Interviewer: The target is a cystatin-A-like protein from Mytilus, or possibly one domain of it: MADIIIGGYEDEQRSDVEVQALVDNNPEMRTDVQRARHGIDPGHMTSLTYRRQIVAGTNFIVKVFTENNEYLLLFIFQSLPYTKEQPKLTSLRVTSAIETF

The starting minibinder is: GDEDLLEKFSGLSERERRRIFNRFLENMQKILDRLVEEGKISEENIKKFERILRRFSEAFSQGDVEALVEALEEYKELMREIQ

Structure prediction before any mutation:
């Protein structure tokens, strides 16, 4: 694939209550982050900004600030509402306060 | 027709194309959710609809105009079948 066009993702925008709920309302999200961080518990994760891509469902990239004073990008998939599935962490990476994505 | 839409789409900046395409796909997702909620679509056609959504997203990410046209034709066929 020549140049991965990050086509389909909207520009980074400030978080809102619905995106914060995406992080907060899935009881497994914190545990999944802890596992991907090799046991480091993030505590509460405050969503700062995000990007989204519509597929069959929605892929989100959410920048969060943790209780360990770390910034993470969470890659989250939210299925279509009729499936009644919880949002799922698909990957994450460490980032910084100033990195734009 | 479809060629006019693609021509206008090509003339936009990358940022504008992403915004318009996401709105288009979001509208398609809303249509699917409504059809499911109203019981107007079979389980088989739900799966076809979802596959078409994924093909649109993949084709757009790759910049593959031919694949976008093919996905659009599949969508038109599906919508005729649902009626």
């Amino acid at each position: 694939m020549a140049d991965i066009i990050i086509g389909g993702y909207e520009d980074e925008q400030r978080s809102d209550v619905e995106v914060q709920a995406l992080v907060d309302n899935n009881p497994e999200m914190r545990t999944d982050v802890q596992r991907a961080r090799h046991g480091i518990d993030p505590g509460h994760m405050t969503s700062l900004t995000y990007r989204r891509q519509i597929v069959a469902g929605t892929n989100f990239i959410v920048k969060v600030f943790t209780e360990n004073n770390e910034y993470l990008l969470l890659f989250i998939f939210q299925s279509l509402p009729y499936t009644k599935e919880q949002p799922k962490l698909t990957s994450l990476r460490v980032t910084s306060a100033i990195e734009t994505f | 027709g479809d060629e006019d839409l693609l021509e206008k789409f090509s003339g936009l900046s990358e940022r504008e194309r992403r915004r318009i395409f996401n709105r288009f796909l979001e509208n398609m997702q809303k249509i699917l959710d409504r059809l499911v909620e109203e019981g107007k679509i079979s389980e088989e056609n739900i799966k076809k609809f979802e596959r078409i959504l994924r093909r649109f997203s993949e084709a757009f990410s790759q910049g593959d105009v031919e694949a976008l046209v093919e996905a659009l034709e599949e969508y038109k066929e599906l919508m005729r079948e649902i009626q």

Designer: All structures here are modelled, so every effect on binding is a prediction rather than a measurement.

Interviewer: What affinity change is expected from Q29→W and R54→F together?

Designer: A predicted decrease. The binder's Q29, on helix 2, rests against target I54, G57 and L80 and hydrogen-bonds to the G57 backbone, while its R54, on helix 3, only grazes target A56. The variant has no reliable binding pose. Tryptophan may be too bulky to replace that glutamine, but neither substitution can be blamed alone.

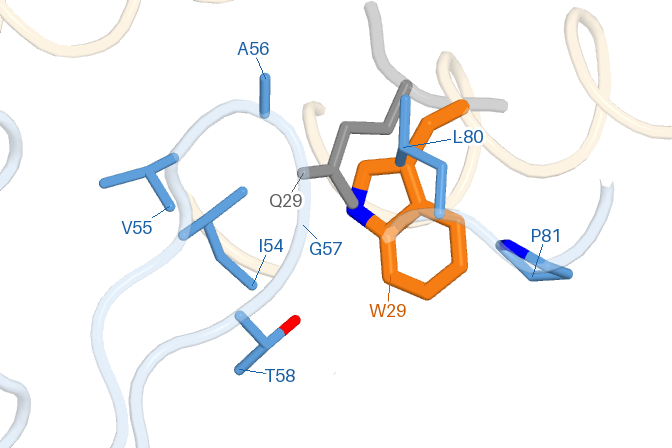
Q29→W near target I54, G57 and L80, with the old side chain gray, the new one orange and target residues blue. Here and below, any dashes link polar atoms that lie close in one sampled model; the text goes by what most predictions agree on, which may be fewer bonds.

Interviewer: Does E50→T compromise binding relative to the working design?

Designer: No, it is predicted to roughly match it, and we keep the glutamate. Binder E50, on helix 3, touches target A56 and L80 and hydrogen-bonds to Y82. The shorter threonine keeps only the L80 contact, but binder L32 now meets target Y82, which may compensate.

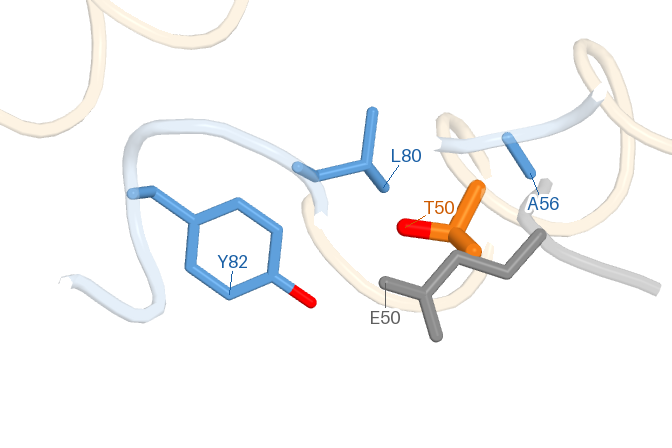
E50→T beside target A56, L80 and Y82.

Interviewer: If the working design acquires S57→L, which way does binding move?

Designer: Downward, the prediction says. Binder S57, on helix 3, lies against target V55, and with leucine the complex cannot be modelled with confidence. A greasy side chain might seem a good partner for valine, but there may be too little room.

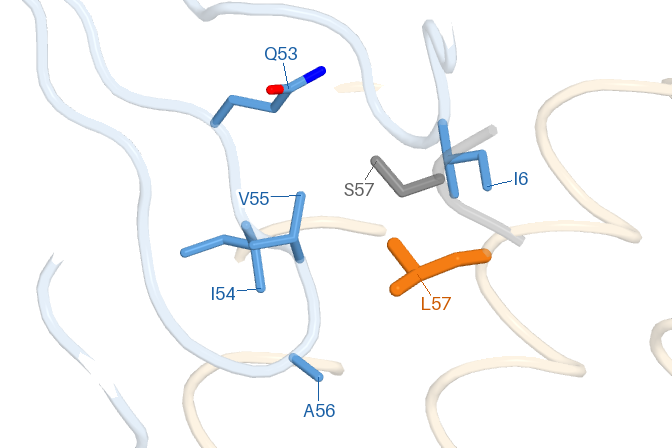
S57→L near target Q53, I54 and V55.

Interviewer: I'm worried E26→W might wreck binding. Should I be?

Designer: Yes, binding is predicted to worsen. Binder E26, on helix 2, forms a salt bridge with target R52. Tryptophan removes the charge and adds a large ring, and no convincing pose emerges. This step cannot separate the effects of charge and size.

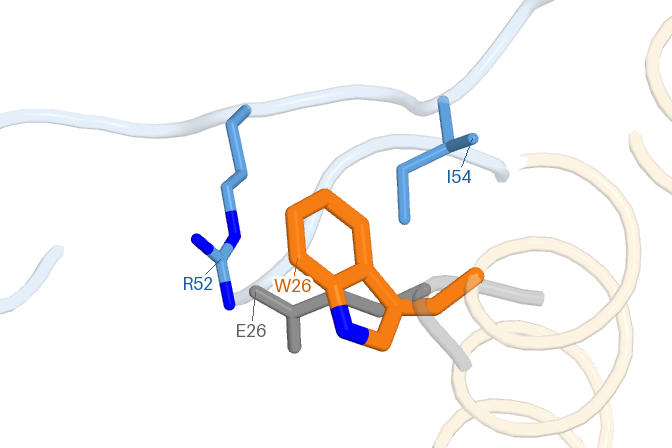
E26→W beside target R52 and I54.

Interviewer: What is the expected affinity change for G1→D?

Designer: None to speak of, so it is not adopted. This is the loop at the binder's N-terminus, where neither glycine nor aspartate holds a lasting contact with the target.

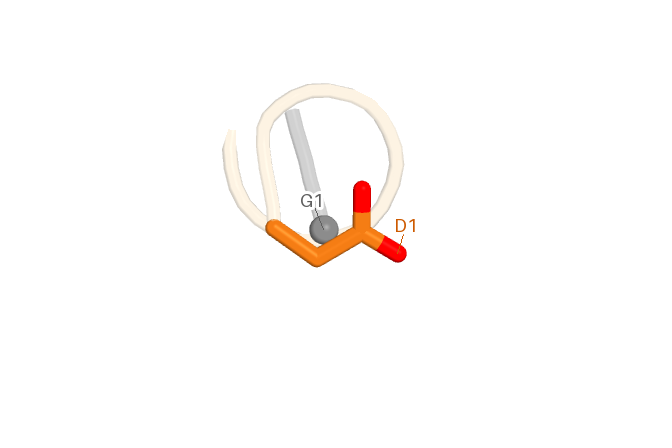
G1→D, with no target residue close enough to draw.

Interviewer: Does S57→G weaken binding?

Designer: Yes, it is predicted to. Where serine rests on target V55, glycine offers no side chain, and the pose becomes uncertain. Glycine also tends to loosen helices. With both leucine and glycine faring worse, I infer that this position wants a small side chain, though more than a hydrogen.

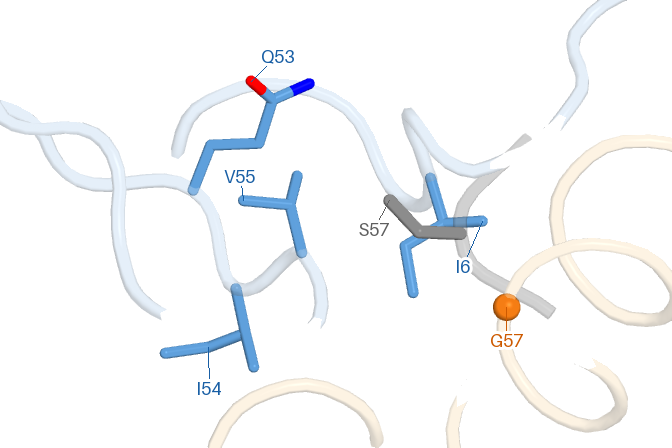
S57→G near target Q53, I54 and V55.

Interviewer: Suppose we add L32→F. Where does binding go?

Designer: Probably nowhere; the prediction is flat, and leucine stays. Binder L32, on helix 2, just brushes target L80, and the larger phenylalanine finds no steady partner on the target. Meanwhile, binder E50 trades its packing on target A56 for packing on Y82, with no apparent net gain.

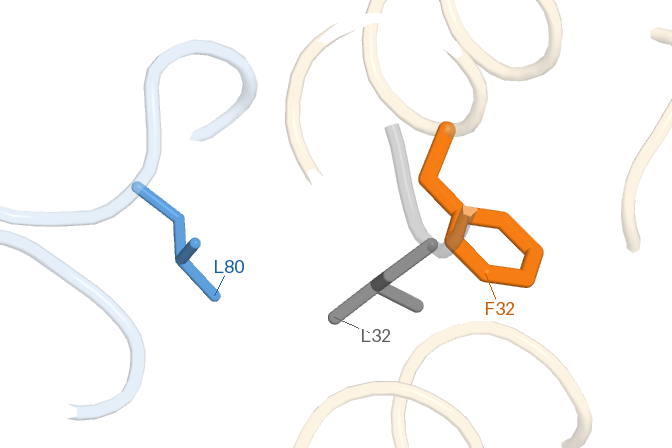
L32→F near target L80.

Interviewer: Should I worry about E14→R?

Designer: No, it seems to leave predicted binding alone, and we pass it over. Neither side chain at this helix 2 position engages the target consistently, which may be why reversing the charge matters little. Elsewhere, binder R18 picks up target E10, while binder I46 loses target Y82.

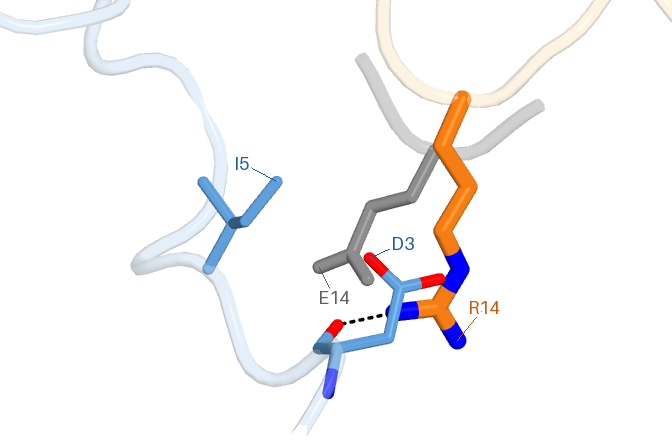
E14→R with target D3 and I5.

Interviewer: What affinity change do you expect from E14→G with S57→L?

Designer: A decrease, with no dependable pose in the models. Binder E14 has no steady target contact to lose, whereas S57 sits against target V55. Leucine there is already unfavorable alone, so it is the likelier cause, although glycine could also unsettle helix 2.

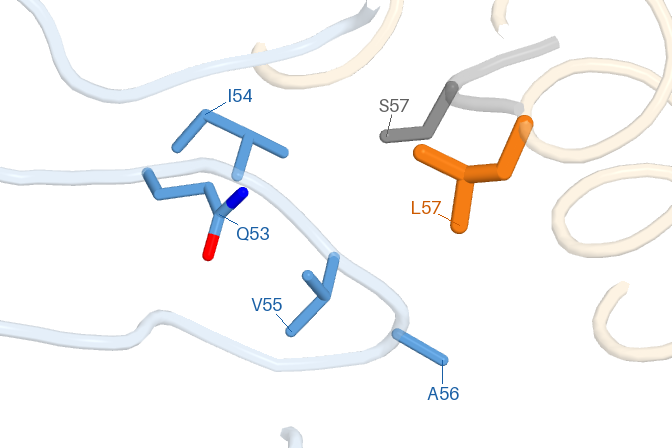
S57→L, one of this step's substitutions, near target Q53, I54, V55 and A56.

Interviewer: Does D33→V compromise binding?

Designer: No, it is a large predicted improvement, and it becomes the working design. Binder D33, on helix 2, touches target P81; valine reaches both P81 and Y82. Those rings plausibly suit a nonpolar neighbor better than a carboxylate, which is costly to strip of water. Other contacts appear too: binder L32 meets target Y82, binder Q29 hydrogen-bonds to the backbone of target A56, and binder S57 to target Q53.

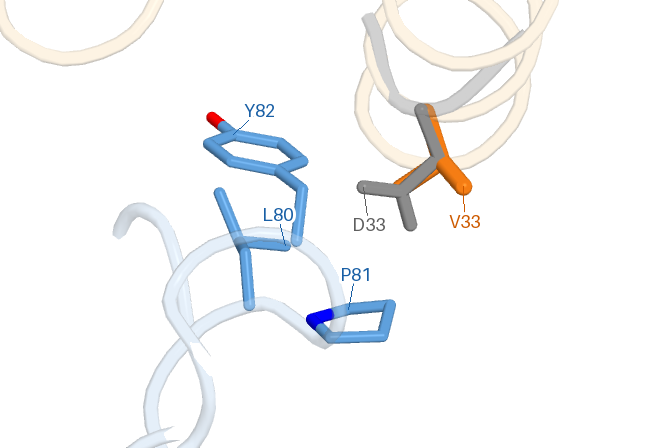
D33→V beside target L80, P81 and Y82.

Interviewer: If this working design acquires S61→V, which way does binding move?

Designer: It stays about level in the prediction, so serine remains. Binder S61, on helix 3, now hydrogen-bonds to target Q53, whereas valine leans on target G7. Binder S57 also loses its hydrogen bonds to target Q53 and the I54 backbone. The new packing may offset those losses, or the bonds may contribute little.

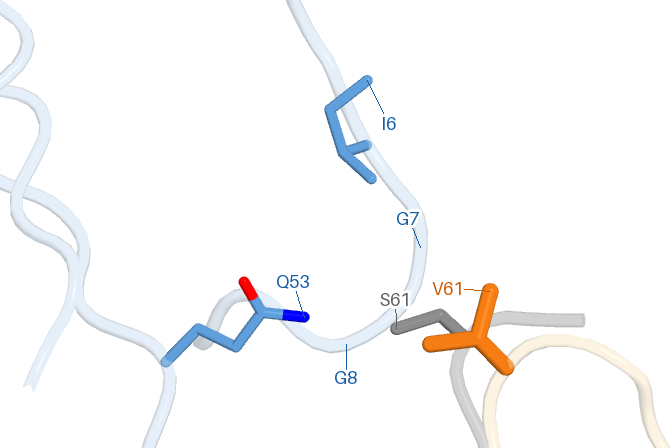
S61→V near target G7, G8 and Q53.

Interviewer: Could E50→H wreck binding?

Designer: It is predicted to weaken it. Like glutamate, histidine touches target A56 and hydrogen-bonds to Y82, and it adds packing against that tyrosine. The contacts therefore don't explain the decline; touching more of the target need not mean a better fit.

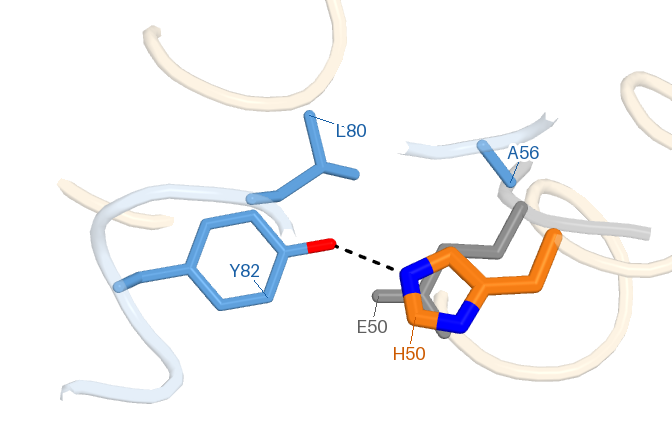
E50→H beside target A56, L80 and Y82.

Interviewer: What is the expected affinity change for E26→R?

Designer: Little or none, and we keep E26. The salt bridge to target R52 gives way to neighboring positive charges, but the new arginine also lies against target I54. Binder Q29 shifts its backbone hydrogen bond from target A56 to V55 and stops packing on G57. The salt bridge looks dispensable, so the trouble with tryptophan may be its rigid bulk.

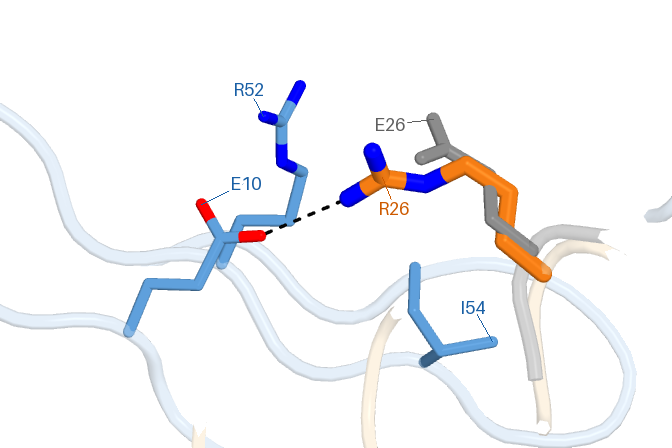
E26→R near target E10, R52 and I54.

Interviewer: Does L25→N cost us any binding?

Designer: Yes, according to the prediction. Binder L25, on helix 2, sits against target I54. Asparagine still touches it, but a polar amide is probably a poorer partner for isoleucine than leucine is. The hydrogen bond from binder S57 to target Q53 also disappears.

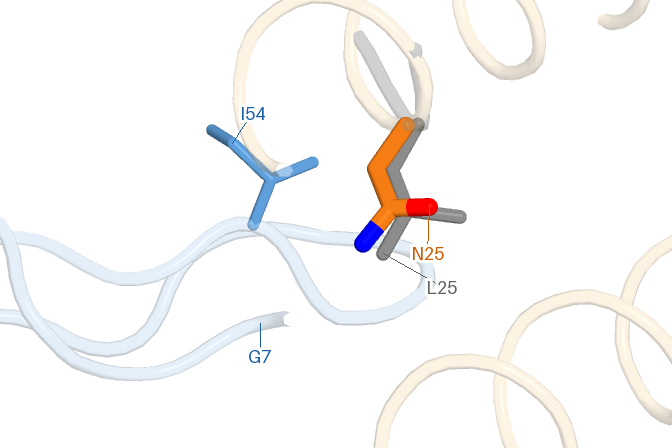
L25→N near target G7 and I54, with the old binder laid onto the new pose.

Interviewer: And with R15→Q, which direction would binding take?

Designer: Most likely neither; it is modelled as about equal and is not retained. Binder R15, on helix 2, forms a salt bridge with target D11. Glutamine stays against D11 and hydrogen-bonds to it, so a neutral donor seems sufficient. Binder S61 gains a bond to the target's G8 backbone, while binder Q29 loses its packing on target G57.

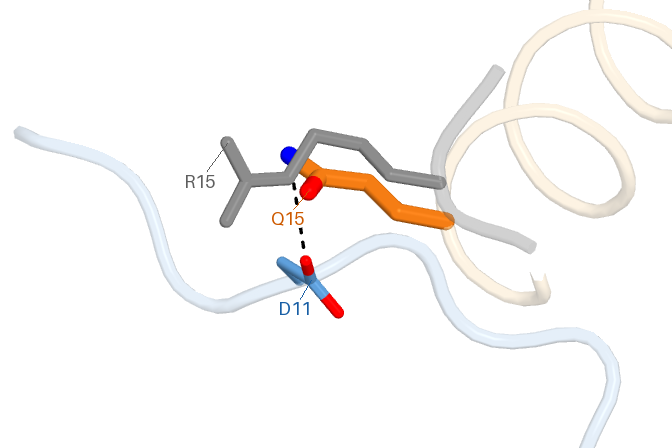
R15→Q beside target D11.

Interviewer: I'm uneasy about Q29→G combined with E50→Q. Should I be?

Designer: Yes, predicted binding falls sharply, and no trustworthy pose remains. Binder Q29 touches target I54, G57 and L80 and hydrogen-bonds to the A56 and G57 backbone, none of which glycine has a side chain to do. Binder E50, which meets target A56 and Y82, loses its charge. I suspect the glycine more, but neither substitution is tested alone.

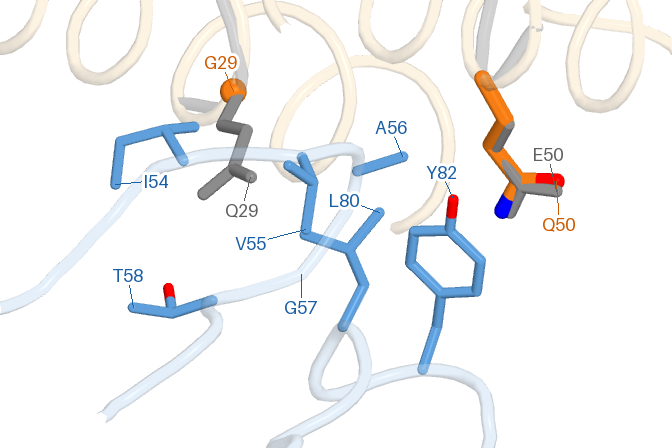
Q29→G and E50→Q near target I54, A56, G57, L80 and Y82, with the variant laid onto the earlier design's pose.

Interviewer: What is the expected affinity change for R54→N?

Designer: An increase, and it joins D33→V in the working design. The binder's arginine only skims target V55 and A56, whereas asparagine hydrogen-bonds to the A56 backbone. A short amide seems well suited to reaching that loop's main chain. Binder Q29 moves its bond from target A56 to V55 and gives up packing on G57, and binder S61 lets go of target Q53.

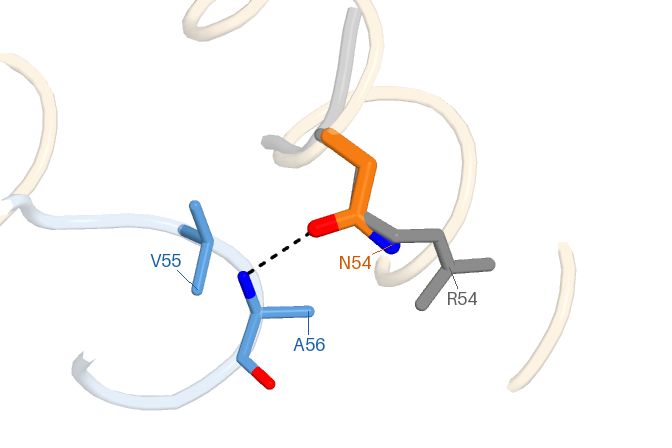
R54→N beside target V55 and A56.

Interviewer: Does E50→D compromise binding?

Designer: Yes, it is predicted to be weaker. Aspartate keeps the charge, the contact with target A56 and the hydrogen bond to Y82, so the contacts give no explanation. Nor is shortness alone a sufficient answer, since threonine is tolerated here, albeit in the starting design.

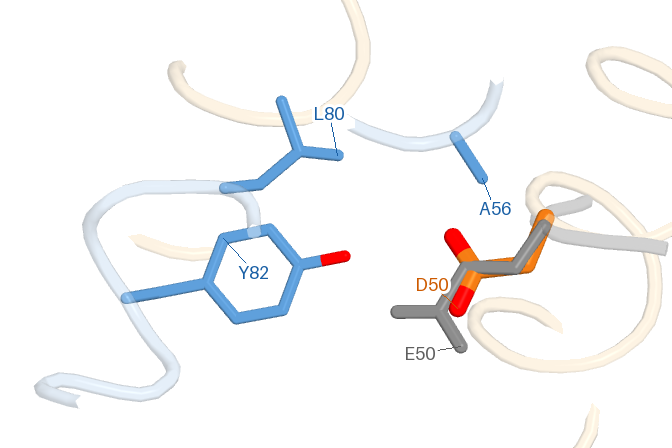
E50→D beside target A56, L80 and Y82.

Interviewer: If the working design acquires S13→N and R18→T, which way does binding move?

Designer: Upward, by prediction, and both carry forward. Binder position 13, in a loop, has no steady target contact before or after. On helix 2, R18 gives up a salt bridge with target D11, and the compact threonine settles against G8, Y9 and E10. Binder N22 also gains a hydrogen bond to the target's I54 backbone. A closer fit at position 18 is the plausible cause, though the pair is only tested together.

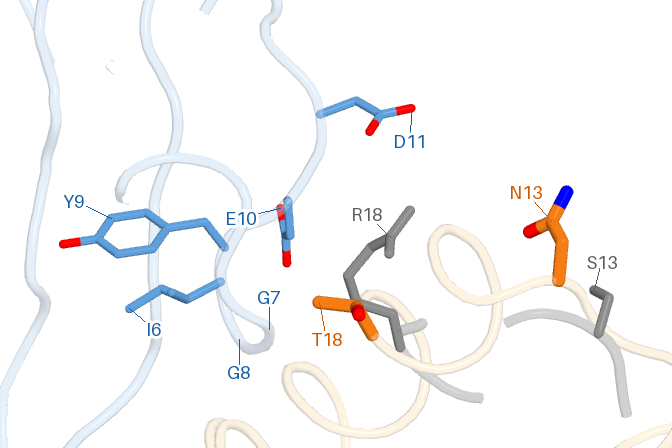
R18→T, made together with S13→N, near target G8, Y9, E10 and D11.

Interviewer: Which design comes out best overall?

Designer: The one carrying S13→N, R18→T, D33→V and R54→N, which is predicted to bind far better than the start, with a confidently modelled interface: GDEDLLEKFSGLNERERTRIFNRFLENMQKILVRLVEEGKISEENIKKFERILNRFSEAFSQGDVEALVEALEEYKELMREIQ

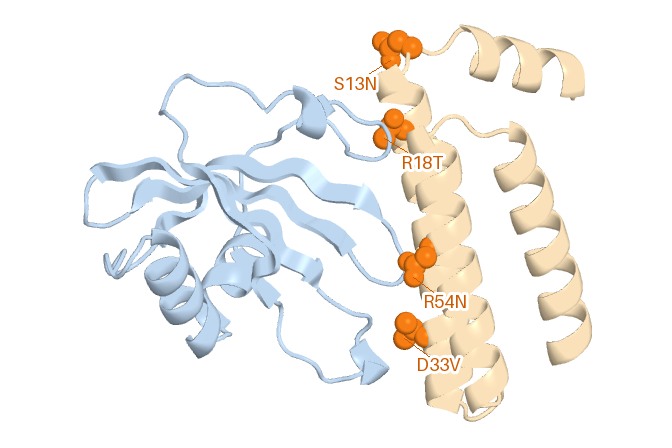
The final complex, with the target pale blue, the binder pale orange and side chains that differ from the start as orange spheres.

Interviewer: So what does this target want from a binder?

Designer: The predictions favor nonpolar side chains against its hydrophobic surfaces. Valine at binder position 33, facing target P81 and Y82, gives the largest modelled gain, with binder L32, V36 and I46 also surrounding that tyrosine. Binder L25 covers target I54, and binder L53 meets A56.

Along the target's I54 to G57 stretch, they favor polar side chains that can reach the backbone: the binder's N22, Q29, N54 and small S57. Glutamate at binder position 50 pairs with target Y82, and no replacement tried improves on it. Against the target's G7 to E10 loop, the best design places T18, F60 and S61. The salt bridges from binder positions 15, 18 and 26 each appear replaceable.

The models argue against aspartate at binder position 33, asparagine at 25, tryptophan at 26, leucine or glycine at 57, and histidine or aspartate at 50. They also favor keeping Q29, though its replacements are only seen alongside other substitutions.